# Interface edits in a minibinder directed at a Thermoproteaceae nucleotidyl transferase domain protein

The target was the polymerase nucleotidyl transferase domain-containing protein from Thermoproteaceae.

Target sequence: MVNYDYLIEDARRRQDVFRNLDRYLRIIKEVVKSIDPNAEVYLFGSVAENRYALSSDIDVLVITNVDPGIILERLWKAGIEPPFEIHVRTPDKLTYYERFSKLIKV

Starting binder sequence: DRLRRILRRMSPEFRRALGRAARRYRRAGAERTLANIENIAMNLYEPDEGDMKALIELLREYKRLGRRERREFFRLLERLA

Here is the predicted structure of the unmutated complex.
């Protein structure tokens, strides 16, 4: 059972994210780089393929040797929440995303 | 169905790690995402190339699911442990 006001609020939050995607990606990159200057940030999934709707998740790939918990906690504190889905992987995993998906470097 | 076929292509050890991760995430009560379950599972067991290919395909199929179907999917993952 879903409250009508919740659906409207959720839709507005998603619209803000998609309208301001560059700003949010800059925040993600800045936070990640402050923890690990050598980390890399990529988009993949439907957003990277220019096939997305308001209901879409925004899949972000963070390449780092830093523990995922540290990355996720810092991003959450910086306001990074759904629709962002943060995938944290070690550098040796990058090749699988390059081979099996389309990546856009942030 | 298609999701079960993808899961069967993973190593038994990695499937078990996904199940353990899904159970841990359920107890937290937070909004569940496959990304968060994957992050935990990879700390429990190192996936091989076949596991990674299947995982990326699984993510693609998961994104096609609605809310109710995602809940059923997470229950499926829990049973892998």
């Amino acid at each position: 059972m879903v409250n009508y006001d919740y659906l409207i609020e959720d839709a507005r939050r998603r619209q803000d994210v998609f309208r301001n995607l560059d700003r949010y990606l800059r925040i993600i990159k800045e936070v990640v780089k402050s923890i690990d200057p050598n980390a890399e940030v990529y988009l993949f999934g439907s957003v990277a393929e220019n096939r997305y709707a308001l209901s879409s998740d925004i899949d972000v790939l963070v390449i780092t040797n830093v523990d995922p918990g540290i990355i996720l906690e810092r991003l959450w504190k910086a306001g990074i929440e759904p629709p962002f889905e943060i995938h944290v992987r070690t550098p040796d995993k990058l090749t699988y995303y390059e081979r099996f998906s389309k990546l856009i470097k942030v | 169905d298609r999701l079960r076929r993808i899961l069967r292509r993973m190593s038994p050890e990695f499937r078990r790690a996904l199940g353990r991760a899904a159970r841990r995430y359920r107890r937290a009560g937070a909004e569940r995402t496959l990304a968060n379950i994957e992050n935990i599972a990879m700390n429990l067991y190192e996936p091989d190339e076949g596991d990674m290919k299947a995982l990326i395909e699984l993510l693609r199929e998961y994104k096609r699911l609605g809310r109710r179907e995602r809940r059923e999917f997470f229950r499926l993952l829990e049973r892998l442990a």

All structures and outcomes described here were computed, and no affinity was measured.

## 1. P47E/E49R

The binder edits P47E/E49R produced a large predicted loss relative to the starting design, with no reliable bound arrangement. The loop residue P47 had rested against target K93, while E49, on helix 4, had lain on target Y96 and formed a salt bridge with R99. An arginine there may have been repelled by R99, although the loss of a rigid proline could also have contributed.

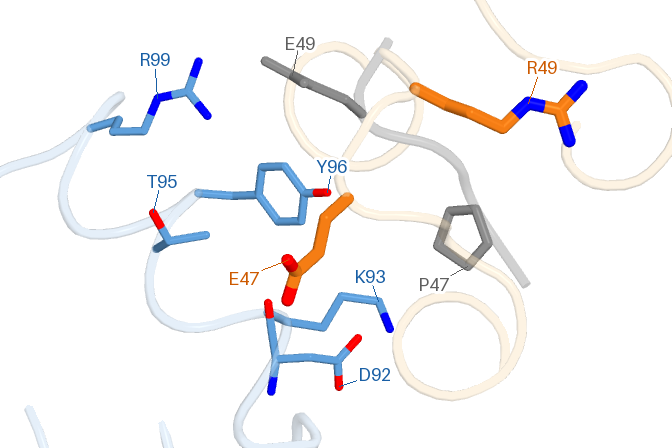
Binder edits P47E/E49R overlaid on the earlier pose near target K93, Y96 and R99, with old side chains gray, new ones orange and target residues blue. The close-ups each come from a single predicted structure, whose polar contacts are dashed; the description keeps to bonds found in a majority of the models.

## 2. N36I/K63Y

Predicted affinity fell sharply with N36I/K63Y, and the binder could not be placed confidently. N36, on helix 3, had only grazed target L72, whereas K63, on helix 4, had paired with the target's acidic cluster of D57, D59 and E85. Removing that positive charge seemed the likelier cause, though neither edit was tested alone.

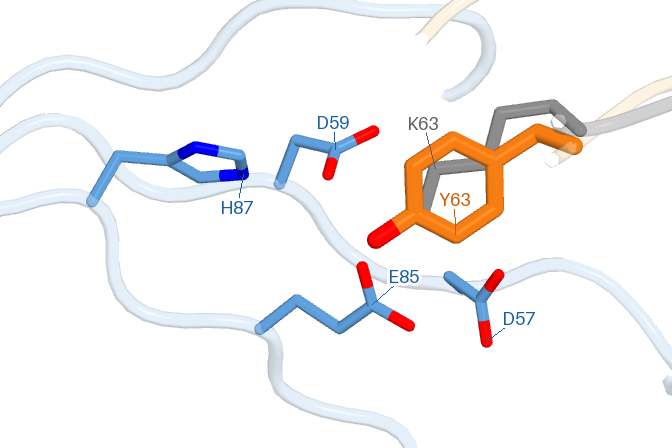
Binder K63Y overlaid on the earlier pose beside target D57, D59 and E85.

## 3. E31D

E31D was computed to be favorable, and this candidate became the current lead. The loop glutamate had scarcely reached target P82, and the shorter aspartate made no persistent contact with the target. Binder A35 also lost its packing against target E85. These contacts did not explain the gain.

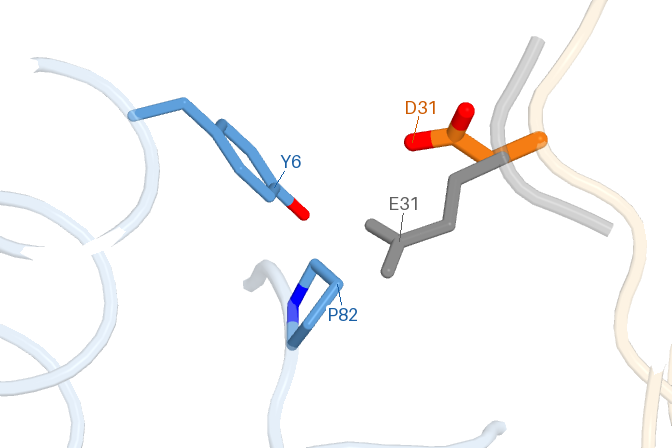
Binder E31D with target Y6 and P82.

## 4. A35I/E38L

A35I/E38L, both on helix 3, brought a large predicted loss and left no credible pose. A35 had sat against target H87, and E38 had hydrogen-bonded to H87 and paired with R89. Isoleucine may have crowded the target's strand, while leucine could make neither of the glutamate's polar contacts.

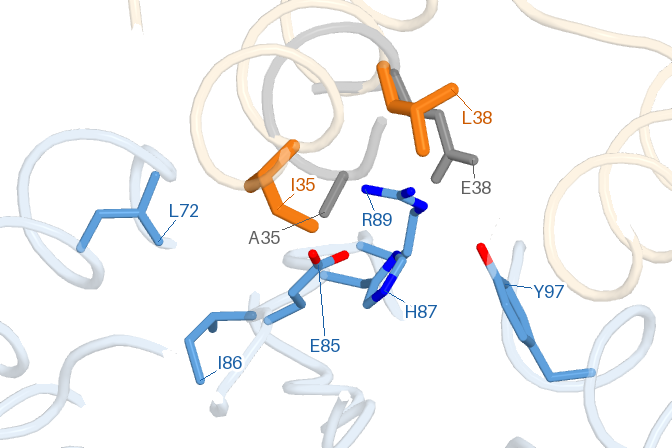
Binder A35I/E38L overlaid on the earlier pose near target E85, H87 and R89.

## 5. N39D/E49N

N39D/E49N was computed to be strongly unfavorable, and the complex became uncertain. N39, on helix 3, had hydrogen-bonded to target R89 and the backbone of V88. Aspartate has a similar shape but cannot donate hydrogen bonds, which may have mattered beside a backbone. The second edit removed the charge with which E49 had engaged target R99, so the cause remained ambiguous.

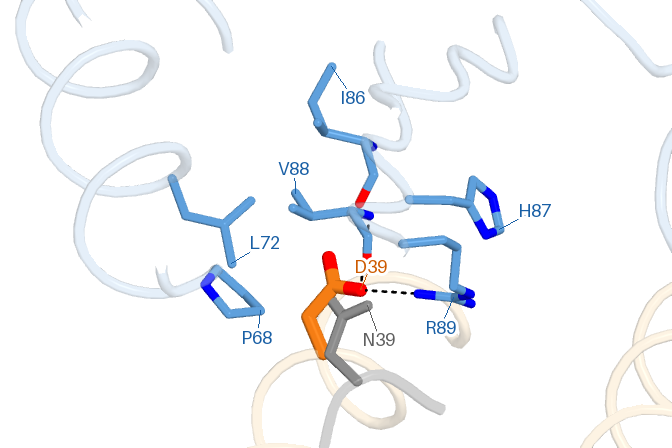
Binder N39D with target I86, V88 and R89.

## 6. M52A/R60L

With M52A/R60L on helix 4, predicted affinity dropped steeply and no dependable pose emerged. M52 had packed against target K93, Y96 and Y97, a surface that alanine was probably too small to cover. Leucine, in turn, could not reproduce the hydrogen bond from R60 to the backbone of target F100.

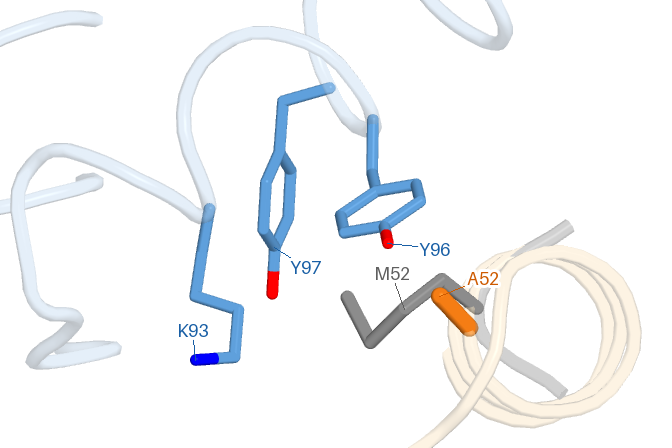
Binder M52A with target K93, Y96 and Y97.

## 7. K53M

K53M left predicted affinity essentially unchanged and was not retained. This helix 4 side chain exchanged packing on target F100 for packing on Y96. Binder N39 gained contact with target L72, while the binder-to-target contacts E38–H87, E49–R99 and M52–Y97 disappeared, suggesting that these three were dispensable.

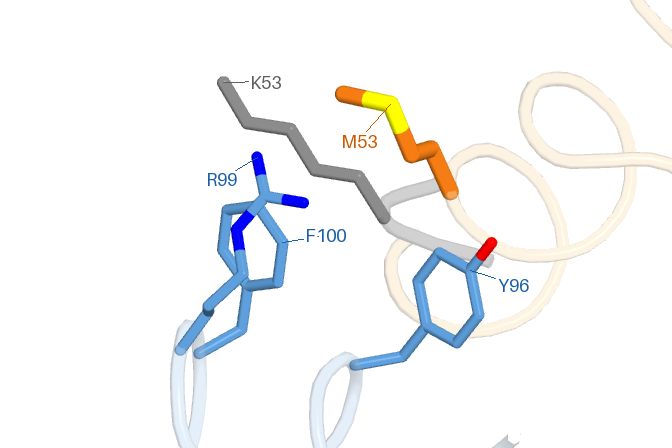
Binder K53M with target Y96, R99 and F100.

## 8. R67H

The helix 5 edit R67H was computed to be neutral, so the current lead stood. The arginine had only brushed target V2, and the histidine found no lasting partner, as might be expected at the periphery of the interface.

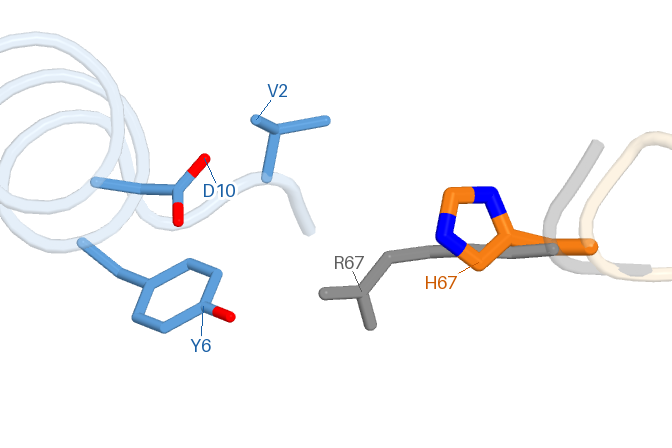
Binder R67H with target V2, Y6 and D10.

## 9. E38I/K63E

A large predicted loss followed E38I/K63E, with no trustworthy model of the complex. Isoleucine could not replace the salt bridge from E38 to target R89, and glutamate at position 63 would have faced three target carboxylates, D57, D59 and E85. Either disruption of charge pairing might have been sufficient.

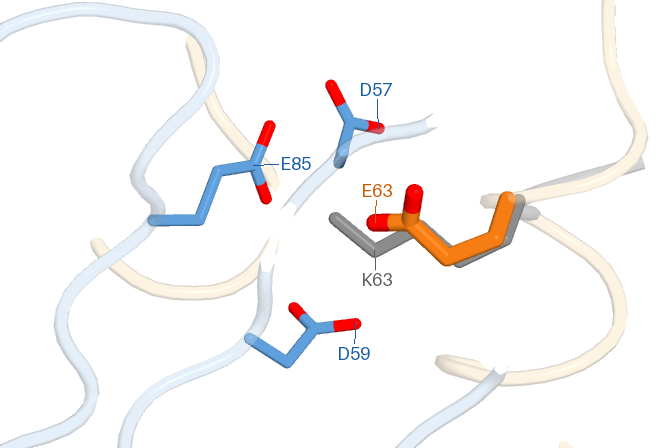
Binder K63E overlaid on the earlier pose among target D57, D59 and E85.

## 10. E38Y

E38Y alone lowered predicted affinity greatly and left the binder without a well-defined pose. Tyrosine can hydrogen-bond, but it is bulky and offers no negative charge to target R89. Together with the leucine and isoleucine candidates, this suggested that position 38 needed its carboxylate.

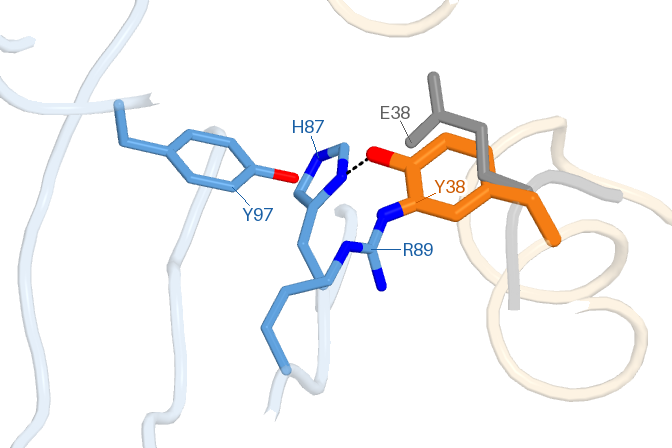
Binder E38Y with target H87, R89 and Y97.

## 11. K53D/I56L

K53D/I56L gave a predicted gain and joined E31D in the current lead. Whereas K53 had packed on target F100, D53 formed a salt bridge with R99, taking over that role from binder E49. L56 preserved the isoleucine's contacts with the target's aromatic patch of Y96, Y97 and F100.

Elsewhere, binder A35, N39 and N43 picked up contacts with target E85, L72 and D67, respectively, and M52 lost Y97. Better charge complementarity near R99 was a plausible explanation, but it could not be separated from the fit of the leucine.

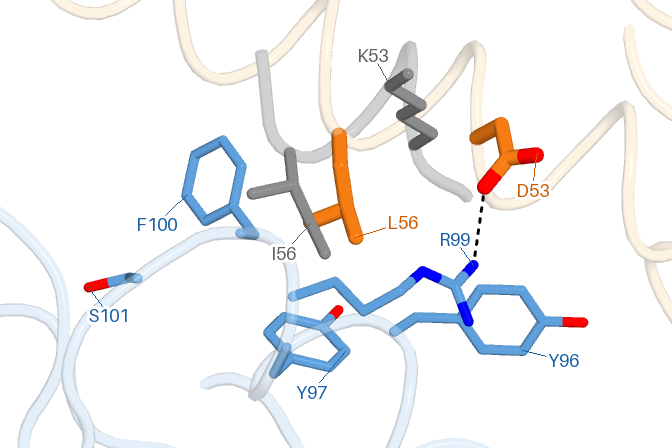
Binder K53D/I56L with target Y96, Y97, R99 and F100.

## 12. E46S/M52L

Predicted affinity fell markedly for E46S/M52L. The loop residue E46 had formed a salt bridge with target K93, despite lying near the like-charged D92, and serine made no sustained contact in its place. L52 still packed on target K93 and Y96. The missing salt bridge was therefore the more visible defect, though a branched leucine may also have fitted less well than methionine.

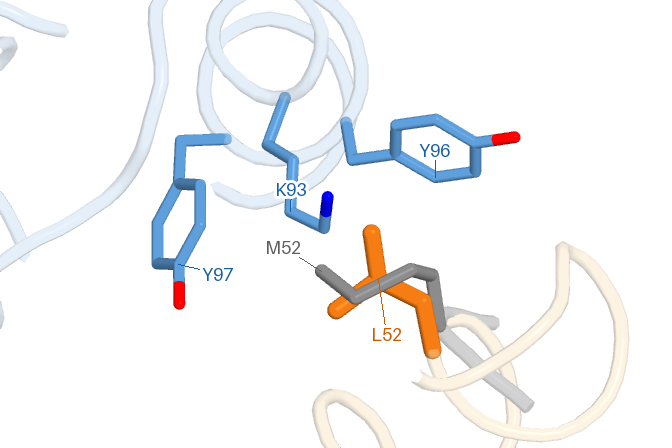
Binder M52L with target K93, Y96 and Y97.

## 13. A35K

A35K was computed to be highly unfavorable, and no convincing pose remained. Alanine had nestled against target E85 and H87. Although a lysine might seem suited to a neighboring glutamate, this result and the earlier isoleucine candidate both suggested that there was little room for a larger side chain.

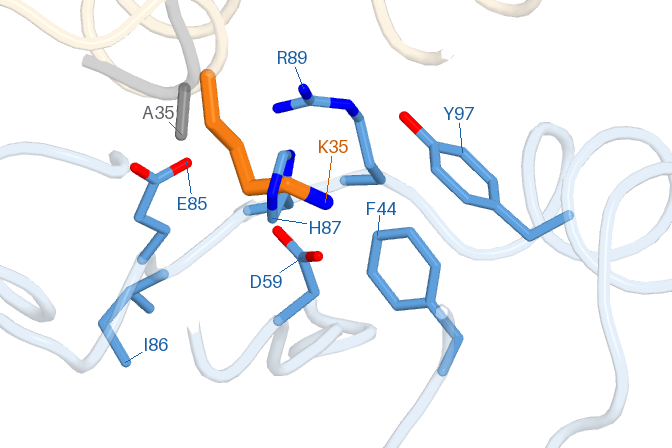
Binder A35K overlaid on the earlier pose near target D59, E85 and H87.

## 14. E49S/L56Q

E49S/L56Q incurred a large predicted loss. S49 kept only a trace of the glutamate's packing on target Y96, and Q56 retained Y96 but lost Y97 and F100. Binder L59 and R60 also ceased to pack on F100, and E38 lost its hydrogen bond to target H87. A polar amide probably suited the aromatic patch poorly, with the small serine perhaps uncovering it further.

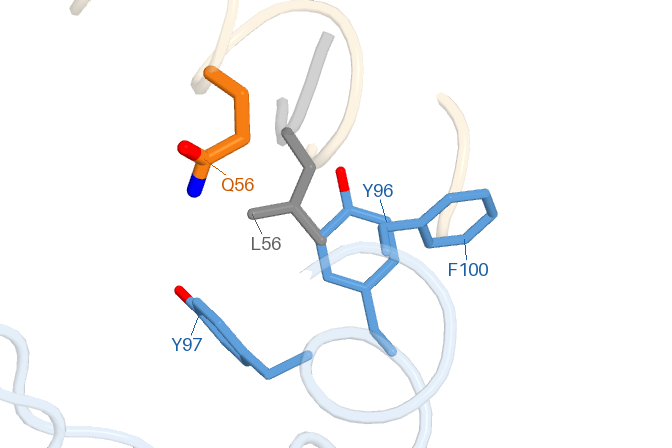
Binder L56Q with target Y96, Y97 and F100.

## 15. M42F

No appreciable change in predicted affinity accompanied M42F, which was not carried forward. On helix 3, methionine had lain against target R89, and phenylalanine touched both R89 and K93. The long aliphatic portions of these side chains apparently accommodated either hydrophobic partner.

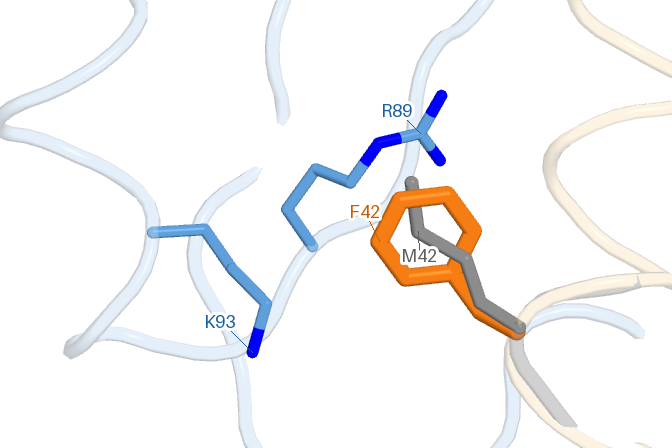
Binder M42F with target R89 and K93.

## 16. N39Y

N39Y caused a steep fall in predicted affinity. In the current lead, the asparagine hydrogen-bonded to target R89 and the backbones of I86 and V88. Tyrosine kept the packing on target L72, added P68 and bonded to the backbone of G69, but gave up all the original hydrogen bonds. The binder-to-target bonds E38–H87 and N43–D67 were also lost. As the aspartate candidate had hinted, a compact amide able to both donate and accept hydrogen bonds seemed important here.

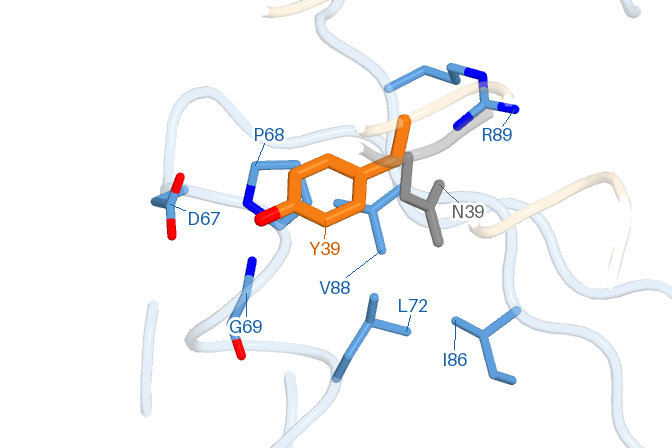
Binder N39Y with target P68, G69, L72, I86, V88 and R89.

## 17. K63Q/R70D

The pair K63Q/R70D was computed to be very unfavorable. Q63 made a hydrogen bond to target D59 in place of the lysine's salt bridges to D57, D59 and E85. On helix 5, R70 had paired with target D57, whereas D70 had no stable partner. Binder R67 now reached D57 and E85, but apparently could not compensate. Every candidate lacking K63 had fared poorly, although each carried a second edit.

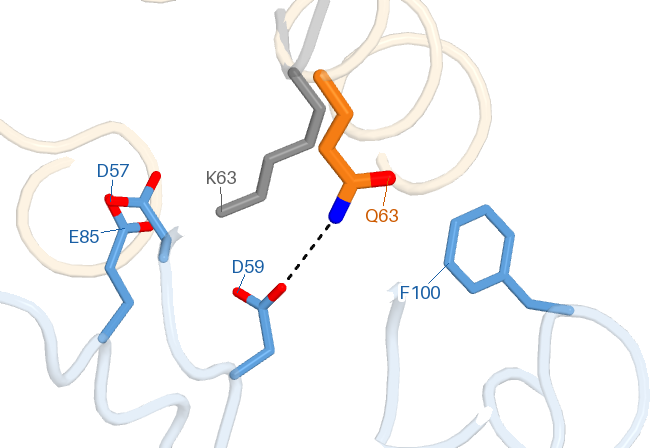
Binder K63Q with target D57, D59 and E85.

## 18. M52F/R60E

M52F/R60E led to a large predicted loss. F52 extended the methionine's packing on target K93 and Y96 to R89 and Y97, and E60 still lay against F100. Binder Y62 gained a hydrogen bond to target E85, while E38 lost its bond to H87. The contacts offered no clear explanation, though the rigid ring or the charge reversal may have been poorly tolerated.

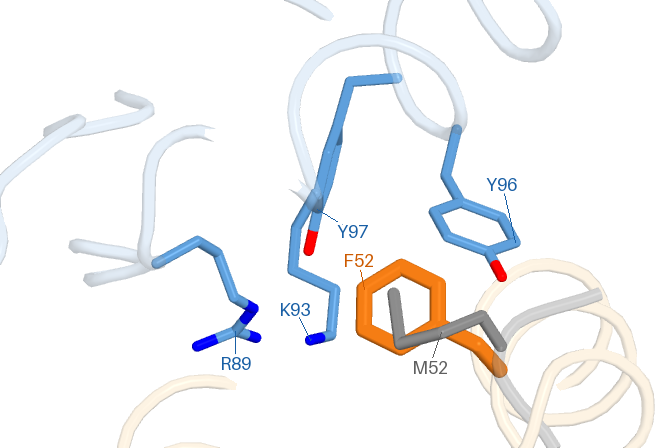
Binder M52F with target R89, K93, Y96 and Y97.

## 19. F14M/N43Q

Predicted affinity rose with F14M/N43Q, and this candidate became the current lead. Position 14, on helix 2, had no regular target contact before or after. On helix 3, Q43 hydrogen-bonded to target D67 and packed on P68, just as N43 had, while binder E38 lost its hydrogen bond to target H87. A longer amide or altered packing within the binder may have helped, but the contacts did not reveal the cause.

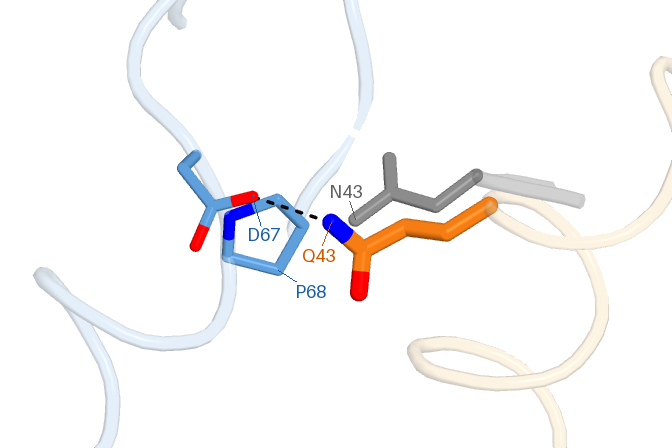
Binder N43Q with target D67 and P68.

## The final design and the preferences of the target

The best design carried F14M/E31D/N43Q/K53D/I56L. It showed a large predicted gain over the start and a confidently modelled interface.

Final binder sequence: DRLRRILRRMSPEMRRALGRAARRYRRAGADRTLANIENIAMQLYEPDEGDMDALLELLREYKRLGRRERREFFRLLERLA

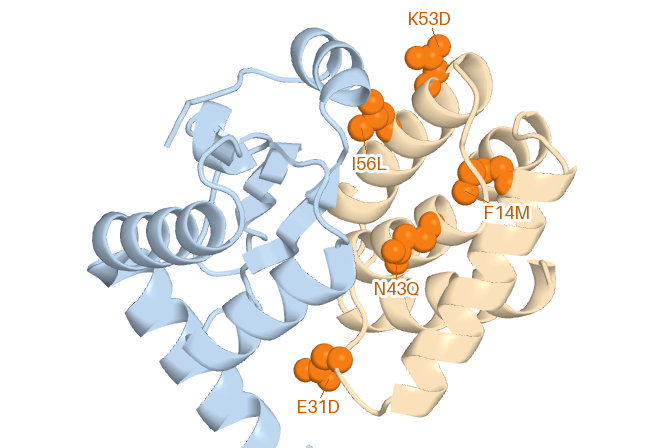
The final complex, with the target pale blue, the binder pale orange and side chains that differ from the start shown as orange spheres.

The clearest preferences lay on binder helix 3, where single edits isolated them. The predictions favored a small residue at 35 against target E85 and H87, a carboxylate at 38 for R89, and asparagine at 39 for the backbone of I86 and V88. Binder position 42 accepted methionine or phenylalanine, and an amide at 43 met target D67 and P68.

The remaining preferences rested mainly on paired edits and were less certain. The target's aromatic patch of Y96, Y97 and F100 was best covered by binder M52 and leucine or isoleucine at 56, supported by L59 and R60. The predictions also favored complementary charges on either side: binder K63 and R70 at the acidic cluster of D57, D59 and E85, binder E46 at target K93, and an acid at 49 or 53 near target R99.

The predictions argued against bulk at binder positions 35 and 39, a polar residue at 56, and removal or reversal of the charges at 38, 46, 63 and 70. Additional packing alone, as with phenylalanine at 42 or 52, did not ensure a predicted gain.